# Designing a minibinder for a DUF1659 protein

The target is a DUF1659 domain-containing protein from Planctomycetota.

Target sequence: MSSPSRKPERVFRIGFVSASVFAHEIDNDNGGKRTLRSVNLQKRYLDGEEVKYTSSFNLAELPQAIRVLKLAADYVESCESQVALSE

Starting binder sequence: STYLERALEAIDNGEADEFYEREVKEALAQLGFQPDDDARYVLAEAEQFDIEDAEEYGGIALFEFIRKGKMTKEEATKLFDEMMKKVKARQ

Co-folded model of the target and the binder:
Amino acid sequence: MSSPSRKPERVFRIGFVSASVFAHEIDNDNGGKRTLRSVNLQKRYLDGEEVKYTSSFNLAELPQAIRVLKLAADYVESCESQVALSE
Amino acid sequence: STYLERALEAIDNGEADEFYEREVKEALAQLGFQPDDDARYVLAEAEQFDIEDAEEYGGIALFEFIRKGKMTKEEATKLFDEMMKKVKARQ
């Protein structure tokens, strides 16, 4: 099942490989709110004239996937940490 | 009016750079826009969004293709209309 979604808050791309960061607001135990972030890793390609996406990566594409995931992870960690805690 | 319609008015009025700085620059950076991309990739990405976000990102991306001289206003309008048909059919 795939429904339309809000756009990601941040996307990291290298070539056809991307890591997209989505933010969701949730309630926490003390009545406040917090943001939970998730990351979607995918590769885009053309099938004829149609743009498609896959989670399957060739050997040559793995460094790109690793790099965009690292960038996304650093971004998410930065968002969950204060600037003073991110070194 | 749509974001593309406002963008086209800014171009016609000689205000394209002001519109870019005010409405476009940060949004494209946040979404990892790469101006050398084929427009088909950018619009296919926008088609995954809900109606409001697709209209915004699609319009902003097409504006940037026009501003960089990669696309005419007529081409951008055609592509925008095609994208919005697909987005609305999925909602």

All structures and binding effects here are computed predictions, untested by experiment.

## The binder's central helices and adjoining loops

Is it true, as my colleague thinks, that the binder with p.Gln30Met and p.Tyr41Lys binds more poorly than the starting design?

Yes, predicted binding is weaker. The swaps make a helix 2 side chain nonpolar and exchange a helix 3 aromatic ring for a positive charge. Neither design docks convincingly, so contacts cannot explain the decline. The starting design remains the parent sequence, the best so far, on which the next round builds.

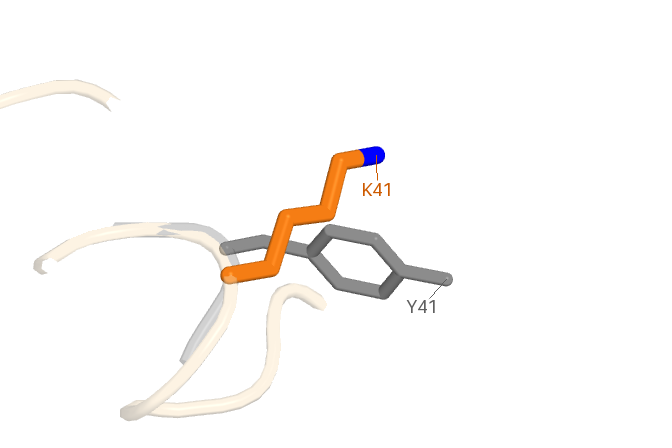
The binder's p.Tyr41Lys swap, old side chain gray and new orange, with no target residue (blue when present) near enough to draw. Throughout, dashed lines are the polar contacts of just the one model drawn; the text counts only contacts that most of the models share.

Would p.Gly32Met, p.Phe49Ser and p.Asp53Asn disrupt binding?

Yes, modeled binding suffers. The binder loses a flexible loop glycine, a loop aromatic and a negative charge in helix 4. With no reliable placement on the target, the cause is unclear, and all three swaps are dropped.

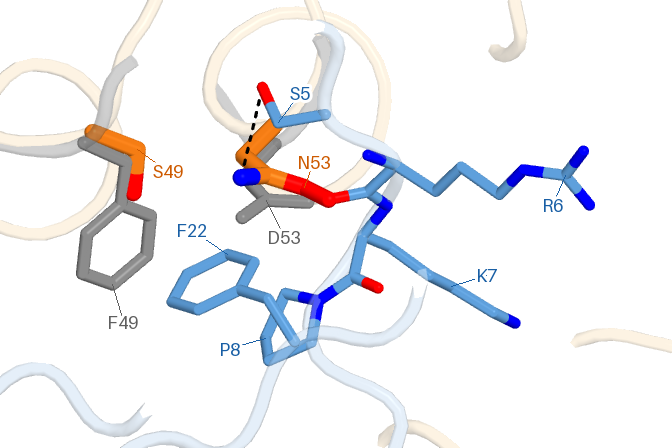
The binder's p.Asp53Asn and p.Phe49Ser with target Ser5, Arg6, Lys7, Pro8 and Phe22.

Is binding lost with p.Phe49Leu alone?

Yes, predicted binding declines, so the binder keeps Phe49. Leucine is also hydrophobic, which suggests that the ring's size or shape matters in this loop, although there are no dependable contacts to consult.

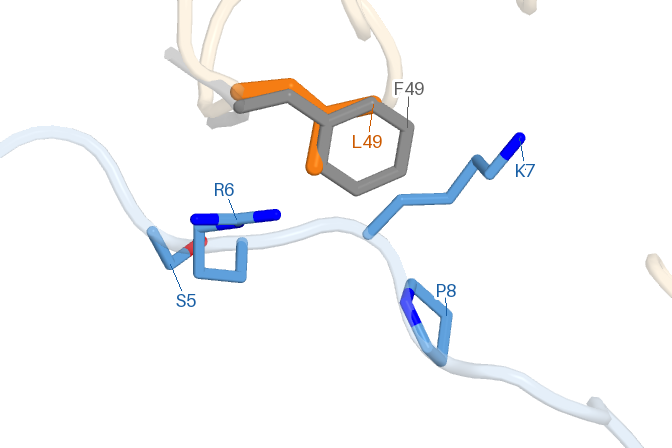
The binder's p.Phe49Leu with target Ser5, Arg6, Lys7 and Pro8.

Would a variant with p.Gln30Glu and p.Asp50Val outcompete the parent sequence?

Yes, the prediction is that it would, and a well-defined complex now appears. In binder helix 2, Glu30 rests against target Arg10 and forms a backbone-to-backbone hydrogen bond with target Val11. The binder's loop residue Val50 lies along target Pro4, Ser5 and Arg6, pairing its backbone with that of Ser5. Valine plausibly suits the nonpolar proline ring, and glutamate the basic surroundings, but their contributions cannot be separated. Both enter the parent sequence.

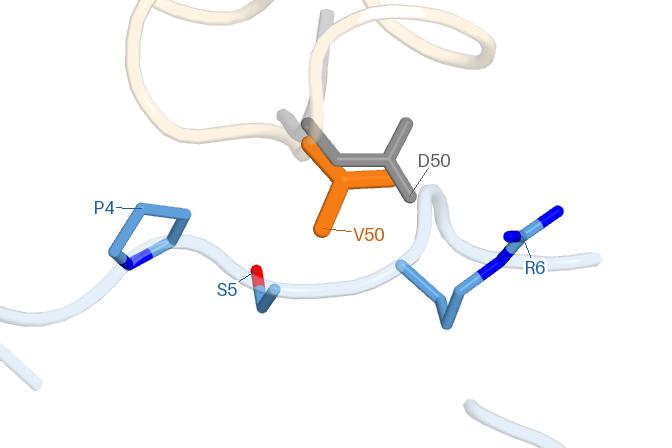
The binder's p.Asp50Val with target Pro4, Ser5 and Arg6.

## Around the target's arginines

Is my colleague right that p.Glu45Gly with p.Asp53Trp weakens binding?

Yes, the predicted loss is large. In the parent sequence, Glu45 of helix 3 forms a salt bridge with target Arg13. Binder Asp53 lies against target Arg6 and Lys7, pairing with the arginine's charge and hydrogen-bonding to the lysine's backbone. Removing two acids from this basic surface may be why the variant no longer docks reliably. It is discarded.

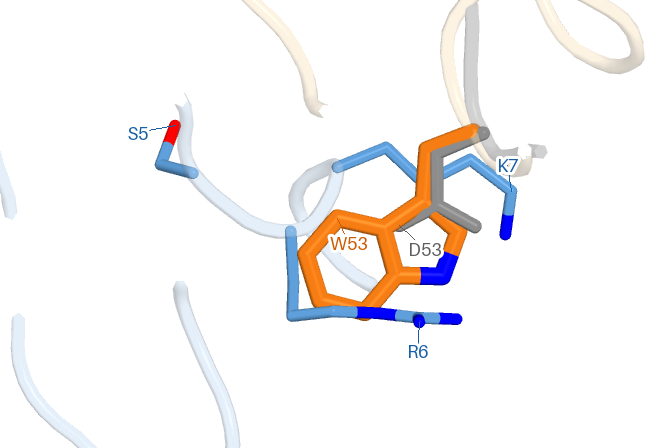
The binder's p.Asp53Trp, overlaid on the parent complex, with target Ser5, Arg6 and Lys7.

Would p.Leu31Gln, p.Asp37Pro and p.Ala44Val disrupt binding?

Yes, severely in the model, which finds no clear binding position. Binder Leu31 normally hydrogen-bonds through its backbone to target Arg13, loop residue Asp37 forms a salt bridge with target Arg44, and binder Ala44 touches target Val51. Proline cannot keep that bridge, and valine may crowd the alanine's place in helix 3, but no single swap can be blamed. None is kept.

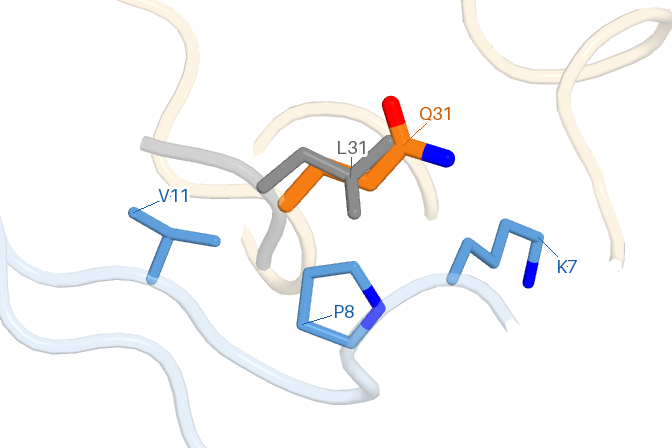
The binder's p.Leu31Gln, overlaid on the parent complex, with target Lys7, Pro8 and Val11.

Is binding lost with p.Leu31Ala and p.Gln48Ser?

No, a gain is predicted, and both swaps are carried forward. The binder's backbone hydrogen bonds persist, from Ala31 in helix 2 to target Arg13 and from Ser48 in helix 3 to target Ser5. Elsewhere, binder Tyr41 gains contact with target Tyr45, while binder Tyr57 loses a hydrogen bond to target Arg13. Smaller side chains may let the surfaces settle together more comfortably.

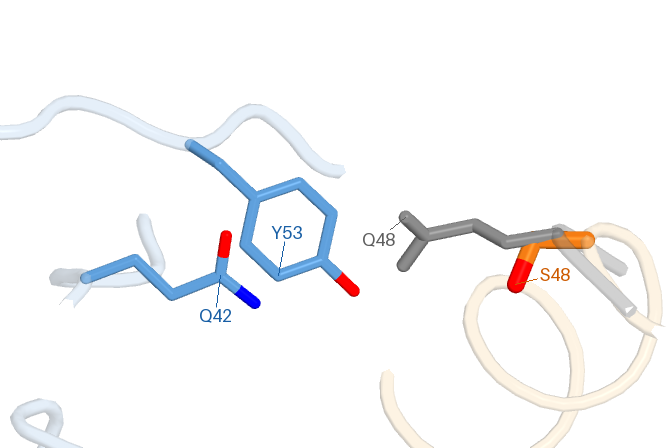
The binder's p.Gln48Ser with target Gln42 and Tyr53.

Would a variant with p.Glu45Asn and p.Arg90Trp outcompete the parent sequence?

No, it is expected to lose badly and is set aside. Neutral asparagine cannot reproduce the salt bridge from binder Glu45 to target Arg13, whereas Arg90 in binder helix 5 only grazes target Pro4. The missing acid is the likelier reason that docking becomes uncertain, though the bulky tryptophan could contribute.

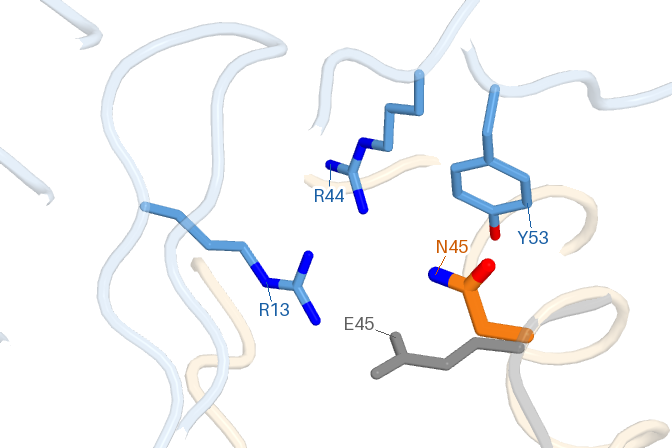
The binder's p.Glu45Asn, overlaid on the parent complex, with target Arg13, Arg44 and Tyr53.

## Binder helix 2 and its surroundings

Does p.Tyr3Phe with p.Glu26Asp make a poorer binder, as my colleague suspects?

No, predicted binding is comparable. Neither binder position, in helices 1 and 2 respectively, holds a lasting contact with the target before or after, which probably makes these conservative swaps easy to absorb. The parent sequence stands.

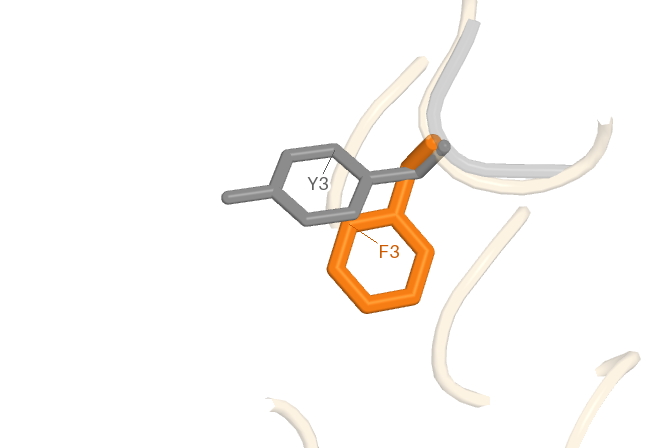
The binder's p.Tyr3Phe, with no target residue close enough to draw.

Would p.Glu30Arg and p.Glu52Asp disrupt binding?

No, modeled binding looks undisturbed. Binder Arg30 lies against target Arg10 and retains the backbone bond to target Val11, suggesting that negative charge is not essential here. Shortening Glu52 in binder helix 4 removes a salt bridge to target Arg6 without an evident net cost. Neither swap is adopted.

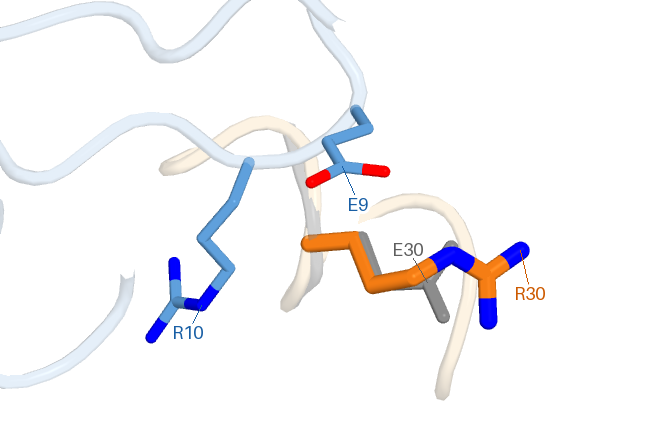
The binder's p.Glu30Arg with target Glu9 and Arg10.

Is binding lost with p.Tyr3Phe, p.Ala29Glu and p.Gln34Asn?

Yes, predicted binding falls sharply, and no trustworthy complex forms. In the parent sequence, Tyr3 has no stable target contact, Ala29 in helix 2 brushes target Arg10 and Val11, and the loop's Gln34 leans on target Arg13. These modest contacts do not explain so large a fall. The combination is rejected.

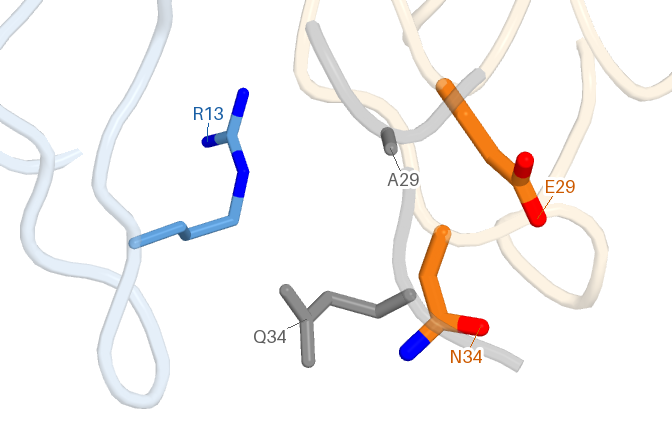
The binder's p.Ala29Glu and p.Gln34Asn with target Arg13.

## Facing the target's strands

Would the p.Tyr41Lys variant outcompete the current parent sequence?

No, it is predicted to lose by a wide margin, with no settled position on the target. Tyr41 in binder helix 3 nestles among target Phe16, Arg44, Tyr45, Leu46 and Val51. Lysine probably covers this largely hydrophobic patch poorly, and it brings a positive charge near the arginine. This single swap shows that the tyrosine matters in the model, and it stays.

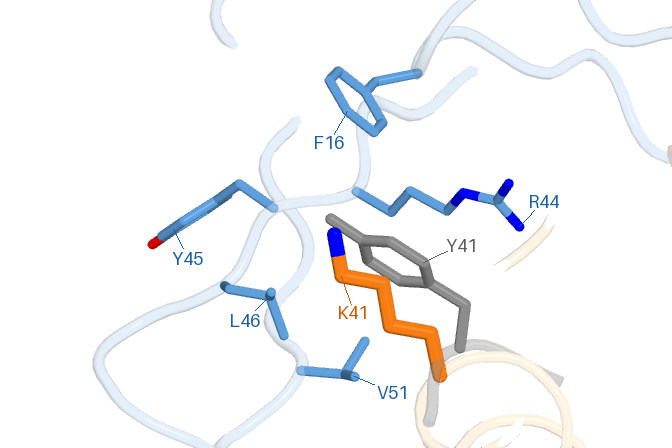
The binder's p.Tyr41Lys, overlaid on the parent complex, with target Phe16, Arg44, Tyr45, Leu46 and Val51.

My colleague expects weaker binding from p.Ala29Trp with p.Arg40Leu; is that so?

Yes, much weaker by prediction, and docking becomes unreliable. Leucine cannot make the salt bridge that links Arg40 in binder helix 3 to target Glu49. Tryptophan may also be too large where binder Ala29 skims target Arg10 and Val11. Either could be responsible, and both are dropped.

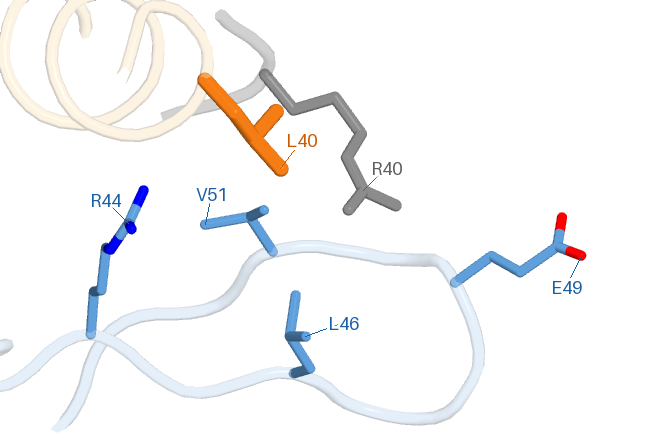
The binder's p.Arg40Leu with target Arg44, Leu46, Glu49 and Val51.

Would p.Gln34Asn by itself disrupt binding?

No, it enhances predicted binding and joins the parent sequence. Binder Gln34 touches target Arg13, whereas the shorter Asn34 has no lasting target contact, so the contacts do not account for the gain. Asparagine may simply suit the loop's shape.

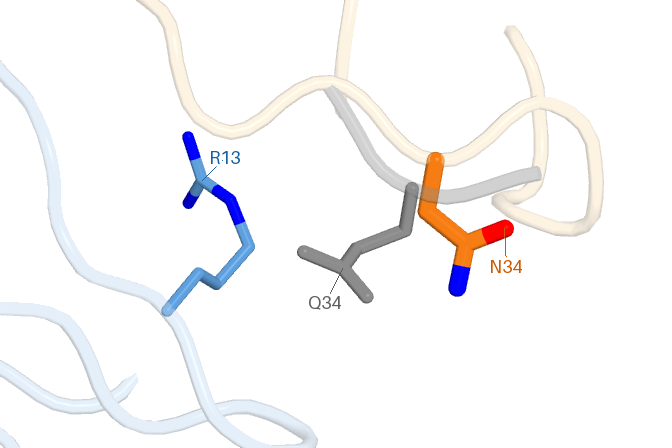
The binder's p.Gln34Asn with target Arg13.

Is binding lost with p.Glu26Asp, p.Ala29Glu and p.Ile60Glu?

No, modeled binding improves, and all three are kept. Binder Asp26 has no steady partner on the target, and Glu29, like the alanine before it, only brushes target Arg10 and Val11. Glu60 in binder helix 4 gains a faint contact with target Lys7. Extra negative charge may complement this basic surface. However, p.Ala29Glu and p.Gln34Asn, now both present, fare badly in the earlier round with p.Tyr3Phe, so their effects seem to depend on context.

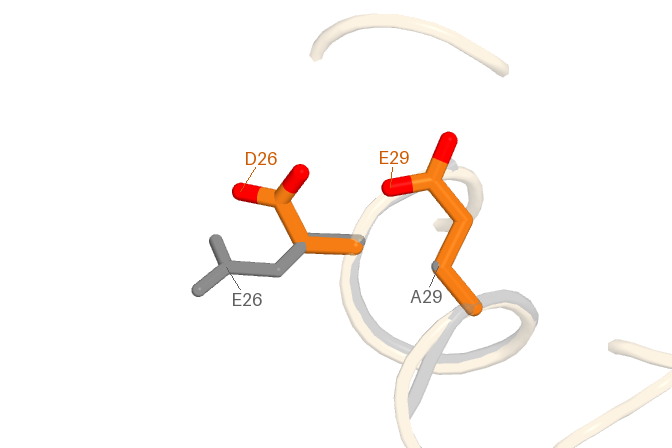
The binder's p.Ala29Glu and p.Glu26Asp, with no target residue close enough to draw.

Would a variant with p.Glu45Leu and p.Glu60Lys outcompete the parent sequence?

No, it is predicted to fall far behind, lacking a clear docking position. Binder Glu45 now bridges to both target Arg13 and Arg44, which leucine cannot do, and binder Lys60 could repel target Lys7. Every tested replacement of Glu45 accompanies a large loss, though always alongside another swap. The parent sequence is unchanged.

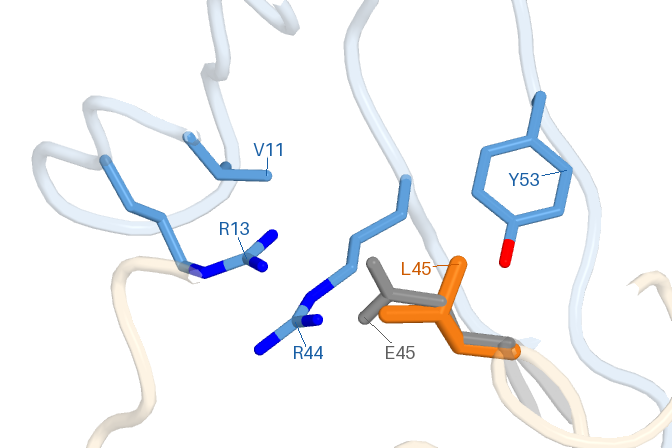
The binder's p.Glu45Leu, overlaid on the parent complex, with target Val11, Arg13, Arg44 and Tyr53.

## The target's N-terminal segment and nearby strands

Is my colleague right to think that p.Phe49Trp weakens binding?

Yes, predicted binding drops, and Phe49 is retained. This binder ring sits against target Lys7 and Pro8, and tryptophan reaches target Arg6 as well. However, binder Val50 loses its packing against target Ser5, binder Glu56 its salt bridge with target Lys7, and binder Arg90 its contact with target Met1. The larger ring may nudge the target's segment out of place.

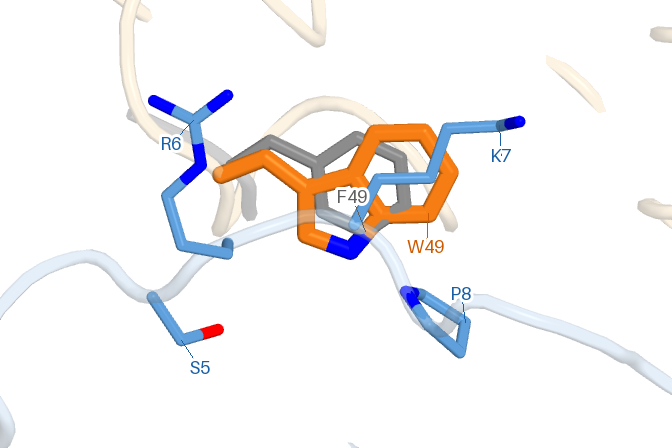
The binder's p.Phe49Trp with target Ser5, Arg6, Lys7 and Pro8.

Would p.Tyr41Glu, p.Phe49Ser and p.Gln91Tyr disrupt binding?

Yes, the computed loss is severe, leaving no credible complex. The binder gives up the ring that covers the patch around target Phe16 and the ring beside target Lys7 and Pro8. Its terminal Gln91, which touches target Pro4, also becomes bulkier. Lost aromatic packing is a plausible cause, consistent with the single swaps at binder positions 41 and 49. Nothing is carried forward.

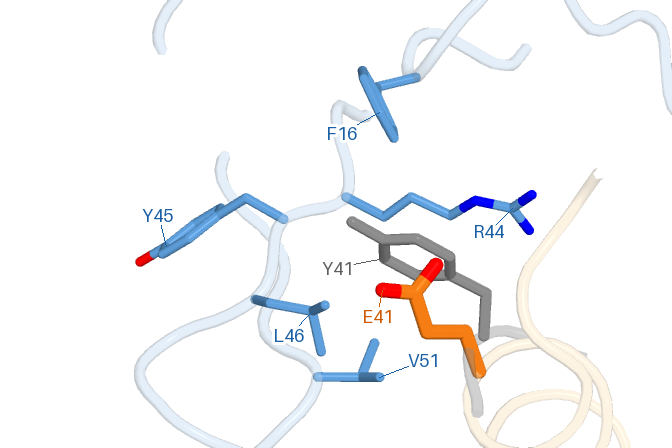
The binder's p.Tyr41Glu, overlaid on the parent complex, with target Phe16, Arg44, Tyr45, Leu46 and Val51.

Is binding lost with p.Glu29Leu?

No, it is predicted to be preserved. Binder Leu29 still grazes target Arg10 but no longer Val11, and binder Arg90 loses contact with target Met1. The charge at this peripheral position thus appears dispensable. With no advantage to leucine, Glu29 stays.

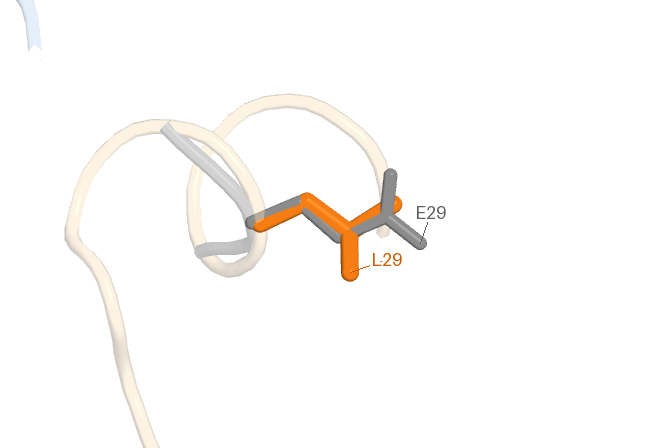
The binder's p.Glu29Leu, with no target residue close enough to draw.

## The whole interface

The best design carries p.Glu26Asp, p.Ala29Glu, p.Gln30Glu, p.Leu31Ala, p.Gln34Asn, p.Gln48Ser, p.Asp50Val and p.Ile60Glu. It is predicted to bind far better than the starting design, through a confidently modeled interface.

Final binder sequence: STYLERALEAIDNGEADEFYEREVKDALEEAGFNPDDDARYVLAEAESFVIEDAEEYGGEALFEFIRKGKMTKEEATKLFDEMMKKVKARQ

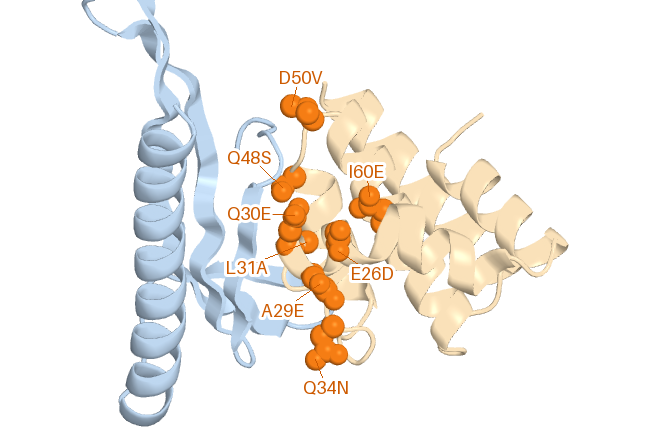
The final complex, target pale blue and binder pale orange, with side chains that differ from the start as orange spheres.

On the target's strands, the predictions favor an aromatic anchor flanked by complementary charges. Binder Tyr41 covers target Phe16, Arg44, Tyr45, Leu46 and Val51, and the binder's small Ala44 also meets that valine. Around them, binder Glu45 pairs with target Arg13 and Arg44, binder Asp37 with target Arg44, and binder Arg40 with target Glu49. Support for these salt bridges comes from combined swaps, so their individual worth is uncertain.

Along the target's N-terminal segment, the models favor closely fitted nonpolar side chains: binder Phe49 against target Lys7 and Pro8, and binder Val50 along target Pro4 to Arg6. The binder's acidic Asp53 and Glu56 engage target Lys7, while its Arg90 and Gln91 rest against target Pro4.

Backbone hydrogen bonds complete the interface, running from binder Glu30 to target Val11, from binder Ala31 and Gly32 to target Arg13, and from binder Ser48 and Val50 to target Ser5. On the binder, small residues at 31 and 48 are favored as a pair, asparagine is preferred to glutamine at 34, and positions 29 and 30 allow some variety.

The predictions argue against putting a charge in place of binder Tyr41, making Phe49 either smaller or larger, or stripping the charges from the binder's Asp37, Arg40, Glu45 and Asp53.